# Nanobody binding to a toxin-antitoxin translational repressor

The target is the cytotoxic translational repressor of a toxin-antitoxin stability system from Desulfovibrionaceae.

Target sequence: MTFSPKAKKQKTKLPARIAERLDALRIKIEATGPIQSNILHFGRLQGWPGETYHGHLNKGRPTYVVIWQVEKDSVQVVEVIYAGTHEKAPY

Starting nanobody, numbered sequentially along its chain: QLQLVESGGGLVQAGGSMRLSCAASGSIIGYLMGWHRQAPGKQRELVAAIRGGVTVYDDSVKGRFTISRDNTKNTVYLQMNSLKVEDTAVYYCARYLTRRTFLYYWGQGTQVTVSS

This is the structural model for those sequences.
Amino acid sequence: MTFSPKAKKQKTKLPARIAERLDALRIKIEATGPIQSNILHFGRLQGWPGETYHGHLNKGRPTYVVIWQVEKDSVQVVEVIYAGTHEKAPY
Amino acid sequence: QLQLVESGGGLVQAGGSMRLSCAASGSIIGYLMGWHRQAPGKQRELVAAIRGGVTVYDDSVKGRFTISRDNTKNTVYLQMNSLKVEDTAVYYCARYLTRRTFLYYWGQGTQVTVSS
Repeated sequence: MTFSPKAKKQKTKLPARIAERLDALRIKIEATGPIQSNILHFGRLQGWPGETYHGHLNKGRPTYVVIWQVEKDSVQVVEVIYAGTHEKAPY
Repeated sequence: QLQLVESGGGLVQAGGSMRLSCAASGSIIGYLMGWHRQAPGKQRELVAAIRGGVTVYDDSVKGRFTISRDNTKNTVYLQMNSLKVEDTAVYYCARYLTRRTFLYYWGQGTQVTVSS
């Protein structure tokens, strides 16, 4: 599982507690796959290319969200494409 | 052709402790490593995983189990404390592929039996 160049930069700017939750989510996706129905507000983004998923990293304000995408024709390859506030998320 | 060999399982009384070891035939540096377990009649489930200094635990084992690794011995450990009857399962060590999710190498498993 990888981070896009944008998501890599975003990760470095996350609060430490949120970055830890993102690291834990990464491990869960790597170990069990991209479907993470037990995470807060997990869902598939409709109208987005391929299999694109999102979820919340916290309940408080600001709310931090993550978007990850399964590579086309390779369900085993996953990339985080956004990690930041809900207000600035591209959905 | 990576081989993973689990050891340290056996019979233990509830409230007891046990340490599992997983010896890898190749390097584990940079890889996500994990422990899964399968109880009779249940699907295999993630117990704990480690990559670098970051660890993840199933909620049912948090605070009781500790995953660790020794990269120089190519070995992963699972320290299990305050064992419960519901921890009874075959425990499998896994090394995950760096680019792919849920594709991994498995060991043969080690039986852990917790008696009340």

All structures and effects here come from comparing computed models of the complex, and none is measured.

## The three CDR loops

Is replacing A with W at binder position 49, in CDR2, likely to improve, impair or maintain binding?

It likely impairs binding. The starting nanobody has no reliable placement on the target, and the much larger side chain does not give it one, so there are no contacts to explain the decline. The starting sequence stays.

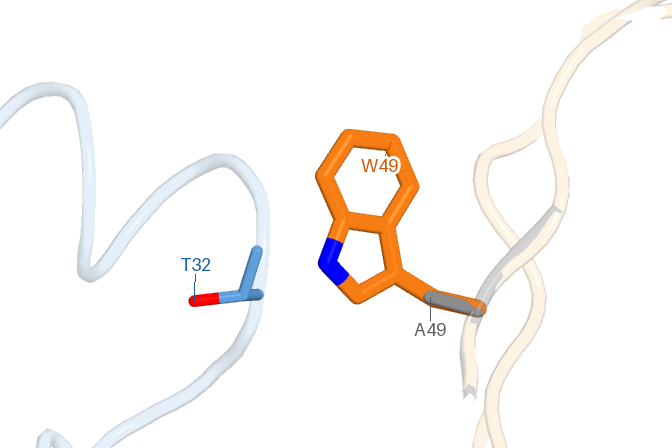
A to W at position 49 near target T32, with the old side chain gray, the new one orange and the target blue. These views use one predicted model apiece and draw its polar contacts as dashes; some don't hold up in repeat predictions, and the text doesn't count them.

What is the effect of four replacements together: L to F at position 32 in CDR1, with R to W at 99, F to T at 102 and Y to A at 104 in CDR3?

The predicted effect is negative. Aromatic rings appear at two positions and vanish from two others, but the binder still finds no convincing position. No single replacement can be blamed, and all four are dropped.

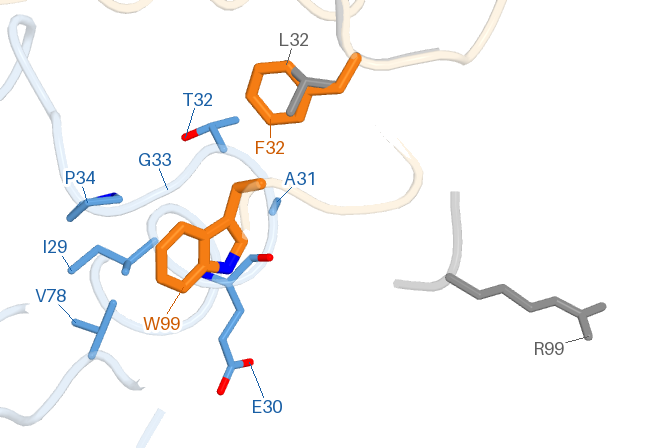
R to W at position 99 and L to F at 32, with target I29 through P34 and V78.

Is a variant with R to Y at position 99 and L to N at 103 a stronger binder?

No, it is predicted to bind about as well. CDR3 gives up a positive charge and trades a leucine for a polar amide, yet how it meets the target remains uncertain. The starting sequence is still the best design so far.

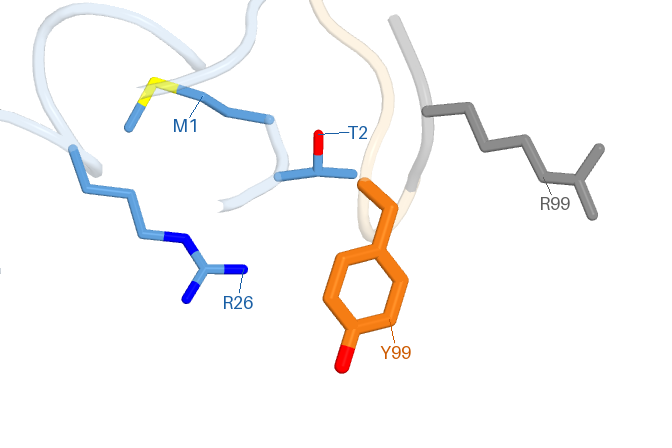
R to Y at position 99, with target M1, T2 and R26.

Would you expect L to A at position 32, together with R to Y at 99, to improve, impair or maintain binding?

It likely improves binding, and both replacements are kept. The binder now has a credible placement, with its A32 against target E30 and its Y99 grazing target M1 and V77. A smaller side chain at 32 may let the target's helix come closer. Tyrosine at 99 brings no gain with its partner in the previous round, but A32 is never tried without it, so the credit belongs to the pair.

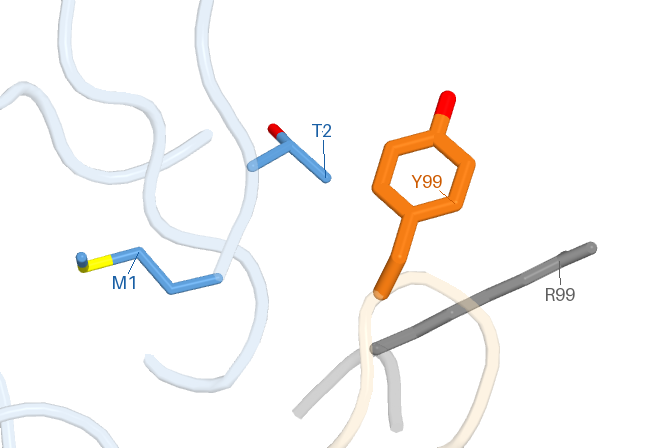
R to Y at position 99, with target M1 and T2.

## CDR3, CDR2 and the target's helix

How does T to G at position 98 in CDR3 affect binding?

Positively, by prediction, and the glycine is carried forward. The threonine only brushes target M1, and the glycine only brushes target E30. The new contact appears in CDR2, where binder V54 now rests against target A24. Removing a branched side chain may free CDR3 to bend and let the whole binder settle against the helix.

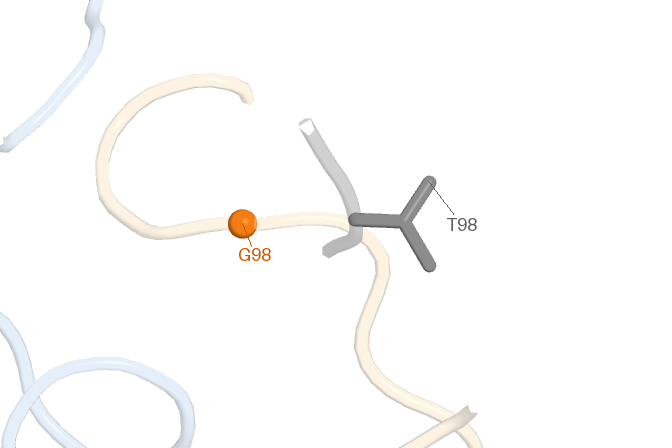
T to G at position 98, with no target residue close enough to draw.

Do I to D at position 50 and G to E at 98 make a stronger binder?

No, the modelled binding is weaker, and neither is kept. Binder E98 gains a salt bridge to target R26 and a backbone-to-backbone hydrogen bond with target M1, but binder Y104 loses its hydrogen bond to the backbone of target A31. Position 50 grazes target I27 both before and after, so the aspartate puts a charge beside a nonpolar side chain. These costs may outweigh the new polar contacts.

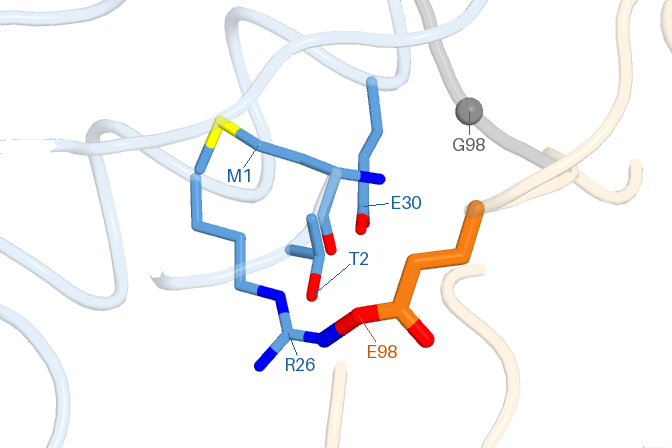
G to E at position 98, with target M1, T2, R26 and E30.

Are Y to R at position 96 and R to A at 100 likely to improve, impair or maintain binding?

They likely impair it severely. Beforehand, binder Y96 lies against target E30 and A31, while binder R100 just reaches target Q76. Afterward, the binder has no dependable placement. Losing the ring's flat contact with the helix is a plausible cause, though the two replacements are not separated. Both are discarded.

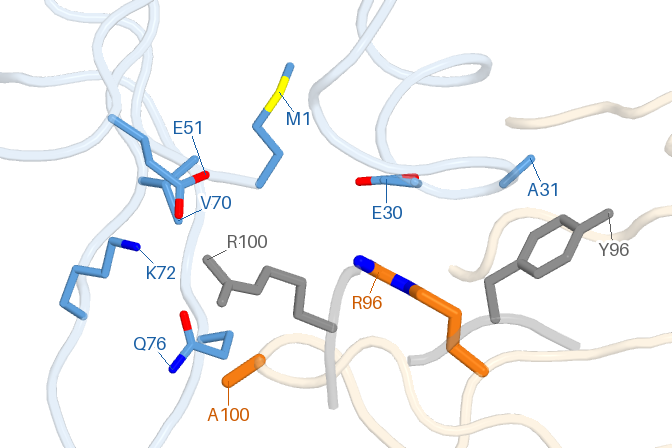
Y to R at position 96 and R to A at 100, with target residues including E30, A31 and Q76.

What does T to P at position 101 do to binding?

The predicted effect is neutral. The threonine makes only glancing contact with target Q76, and the proline makes no lasting contact. The loop appears to tolerate a stiffer backbone here without profiting from it, and the best design so far is unchanged.

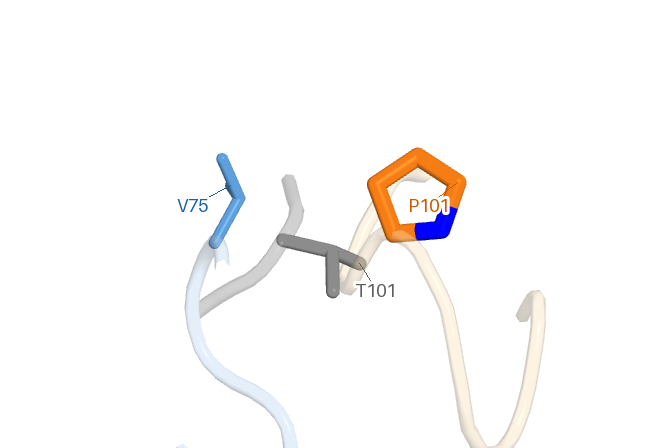
T to P at position 101, with target V75.

Is the binder stronger with V to T at position 54 as well as T to P at 101?

Yes, it is predicted to be stronger, and both are adopted. Since the proline alone is neutral, the gain points to position 54, at least alongside P101. Threonine has nearly the shape of valine and sits against the same target residues, D23, A24 and I27. Its hydroxyl may suit the polar edge near D23 while its methyl group preserves the packing. In CDR3, P101 still has no stable contact, but binder L103 now leans on target Q76.

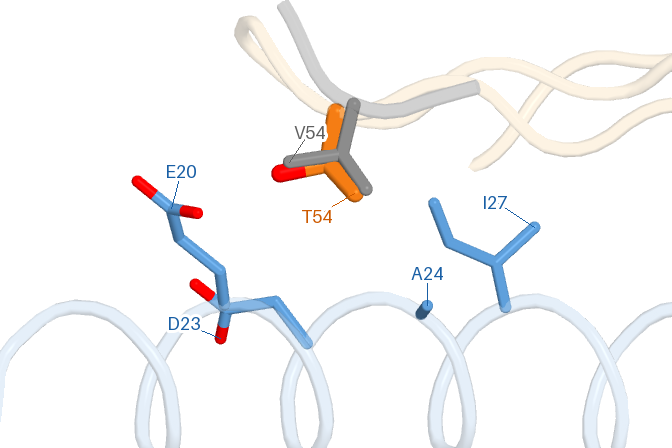
V to T at position 54, with target E20, D23, A24 and I27.

## CDR3 near target Q76, and CDR1

Would L to N at position 103 improve, impair or maintain binding?

It likely maintains binding. The asparagine gives up the leucine's contact with target Q76, and binder Y99 also comes away from that residue. The lack of a clear penalty suggests that this packing contributes little. Leucine stays in the best design so far.

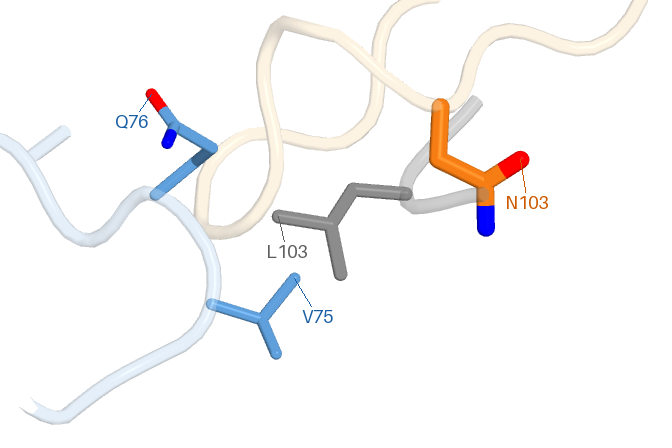
L to N at position 103, with target V75 and Q76.

What is the effect of R to G at position 100?

It is neutral in the model, so the arginine remains. Arginine lies against target Q76, whereas glycine only skims target M1 and Q76, and binder Y99 again loses its Q76 contact. Removing an entire long side chain at so little cost is another sign that Q76 is not an anchor.

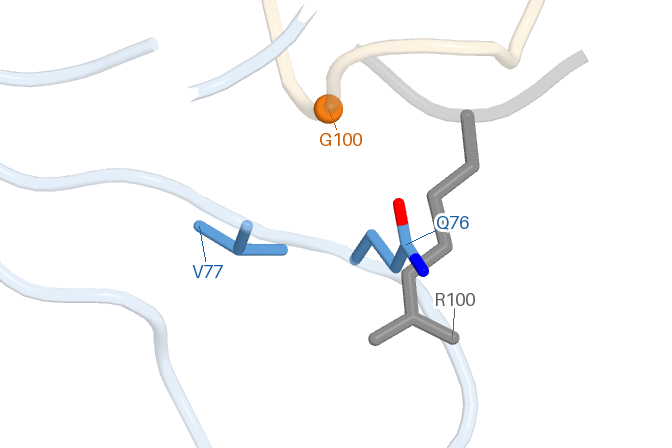
R to G at position 100, with target Q76 and V77.

Does I to S at position 29, in CDR1, give a stronger binder?

No, its expected binding is about the same, and it is not kept. Neither the hydrophobic isoleucine nor the small polar serine holds a contact with the target. Binder Y99 slips off target Q76 here too, without evident harm.

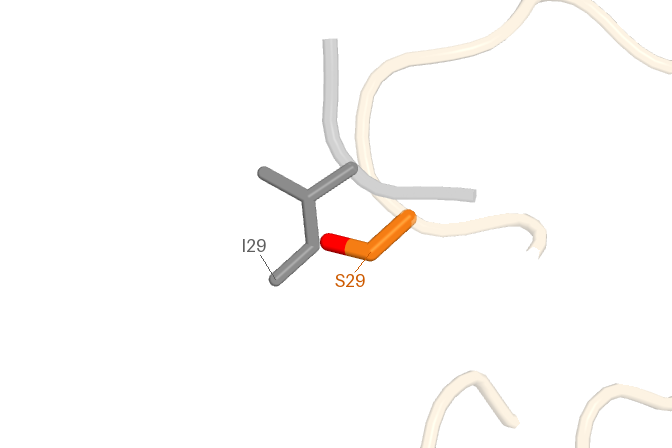
I to S at binder position 29, with no target residue close enough to draw.

## CDR2 and the base of CDR3

Are R to F at position 51 and Y to F at 96 likely to improve, impair or maintain binding?

They likely impair it greatly, and both are rejected. In the best design so far, binder R51 lies along target R26 and I27 and forms a salt bridge with target E30, while binder Y96 rests on target E30 and A31. Phenylalanine at 51 removes a positive charge close to that of R26, but it cannot form the salt bridge, and phenylalanine at 96 lacks the tyrosine's hydroxyl. The variant can no longer be placed reliably, and either replacement or both could be responsible.

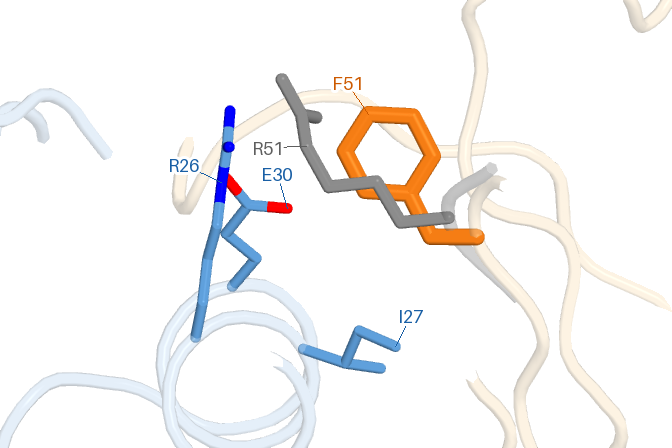
R to F at position 51, with target R26, I27 and E30.

How does G to T at position 53 affect binding?

The computed effect is neutral. Neither residue has a consistent target contact, so there seems to be room for a side chain. Binder T54 loses its contact with target A24, and binder L103 its contact with target Q76, with little consequence. The best design so far stands.

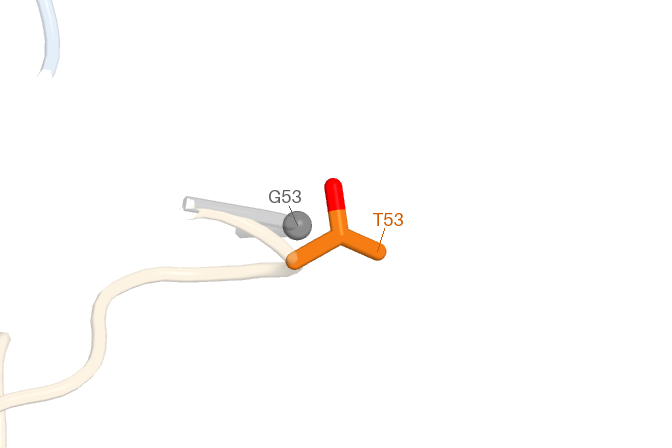
G to T at position 53, with no target residue close enough to draw.

## The tip and flanks of CDR3

Is a variant with G to T at position 53, R to K at 100, F to E at 102 and L to N at 103 a stronger binder?

Yes, it is modelled as stronger, and all four go forward. Binder residues 99, 100, 102 and 103 all stop packing against target Q76, and CDR3 engages the neighboring target loop. Binder K100 hydrogen-bonds to the backbone of target K72, binder Y99 settles against target D73 and S74, and binder N103 lightly touches D73. T53 and E102 have no regular partner on the target.

The replacements at 53 and 103 are each neutral alone, which suggests that the gain comes from K100, E102 or the combination.

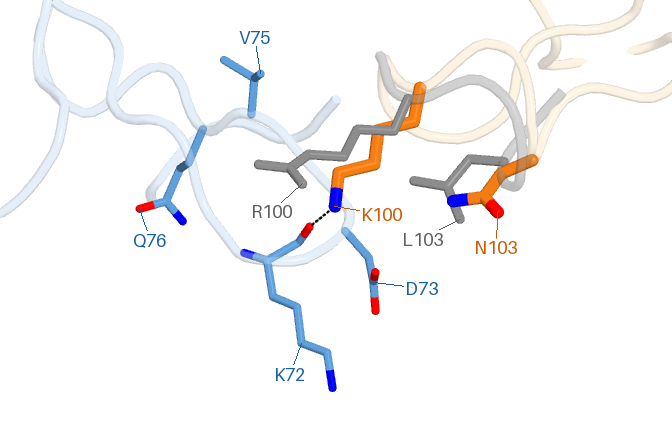
R to K at position 100 and L to N at 103, with target K72, D73, V75 and Q76.

Would you expect L to N at position 97 to improve, impair or maintain binding?

It likely improves binding, and the asparagine is retained. Neither side chain stays in touch with the target, so direct contacts do not explain the gain. A polar residue may simply favor a more suitable shape for CDR3.

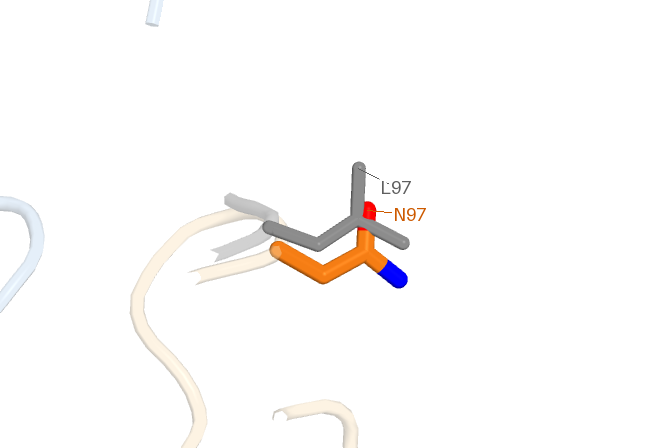
L to N at position 97, with no target residue close enough to draw.

What is the effect of G to R at position 98?

It is predicted to be strongly negative, so the glycine stays. Glycine only grazes target E30 and D73, whereas arginine presses against D73 and hydrogen-bonds to its backbone. However, binder K100 loses the salt bridge that it makes with D73 in the best design so far, perhaps because the arginine displaces it. Threonine, glutamate (in a paired replacement) and arginine all fare worse than glycine here, which suggests a need for space or backbone flexibility.

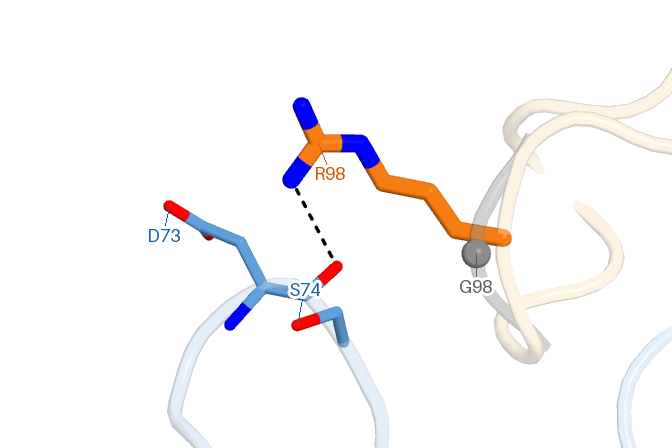
G to R at position 98, with target D73 and S74.

Do I to S at position 29, N to E at 97, K to N at 100 and Y to H at 104 make a stronger binder?

No, predicted binding is weaker, and none is kept. Binder N100 loses the lysine's salt bridge to target D73. Binder Y104 hydrogen-bonds to the backbone of both target E30 and A31, while the shorter histidine reaches only E30. Binder T54 also parts from target A24, and binder positions 29 and 97 remain without steady contacts. The lost polar links offer a reasonable explanation, though their shares cannot be separated.

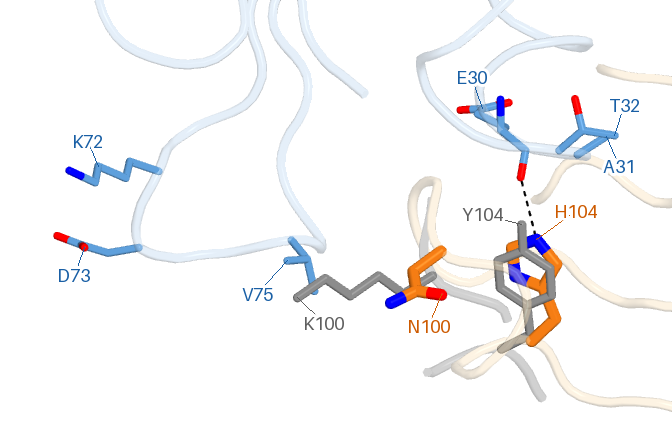
Y to H at position 104 and K to N at 100, with target residues including E30, A31, K72 and D73.

## The whole interface

Which design comes out best overall?

It is the one produced by L to N at position 97, which also carries A32, T53, T54, G98, Y99, K100, P101, E102 and N103 from earlier rounds. Its predicted binding is far better than that of the starting nanobody, although confidence in the modelled interface is only moderate.

Final sequence: QLQLVESGGGLVQAGGSMRLSCAASGSIIGYAMGWHRQAPGKQRELVAAIRGTTTVYDDSVKGRFTISRDNTKNTVYLQMNSLKVEDTAVYYCARYNGYKPENYYWGQGTQVTVSS

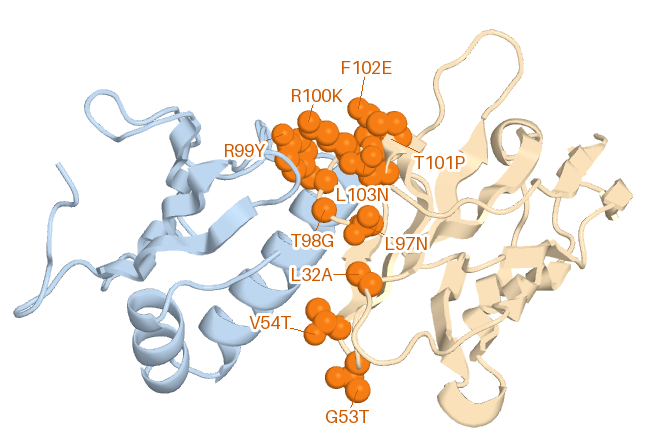
The final complex, with the target pale blue, the binder pale orange and side chains that differ from the start as orange spheres.

What does this target want from a binder?

The predictions favor covering two neighboring surfaces. The first is the target's helix from D23 to T32. A small, partly polar threonine at binder position 54 suits target D23, A24 and I27. Binder V56 adds nonpolar packing against target A24, I27 and K28, as does framework L46 against target A31 and T32, though neither is varied. Binder R51 lies along target R26 and I27 despite the like charge of R26. The binder's Y96 rests on target E30 and A31, and its Y104 hydrogen-bonds to their backbone.

The second surface is the target's loop around D73 and its surroundings. Here the models favor an aromatic tyrosine at binder position 99, spread across target G33, P34, V70, D73, S74 and V75, and a positive lysine at 100 to pair with D73. Glycine at 98 and asparagine at 97 appear to help indirectly.

The predictions argue against adding a side chain at binder position 98, even one that makes new contacts. They also disfavor the combinations that replace R51, Y96, or K100 and Y104 together, and they offer little reward for packing against target Q76.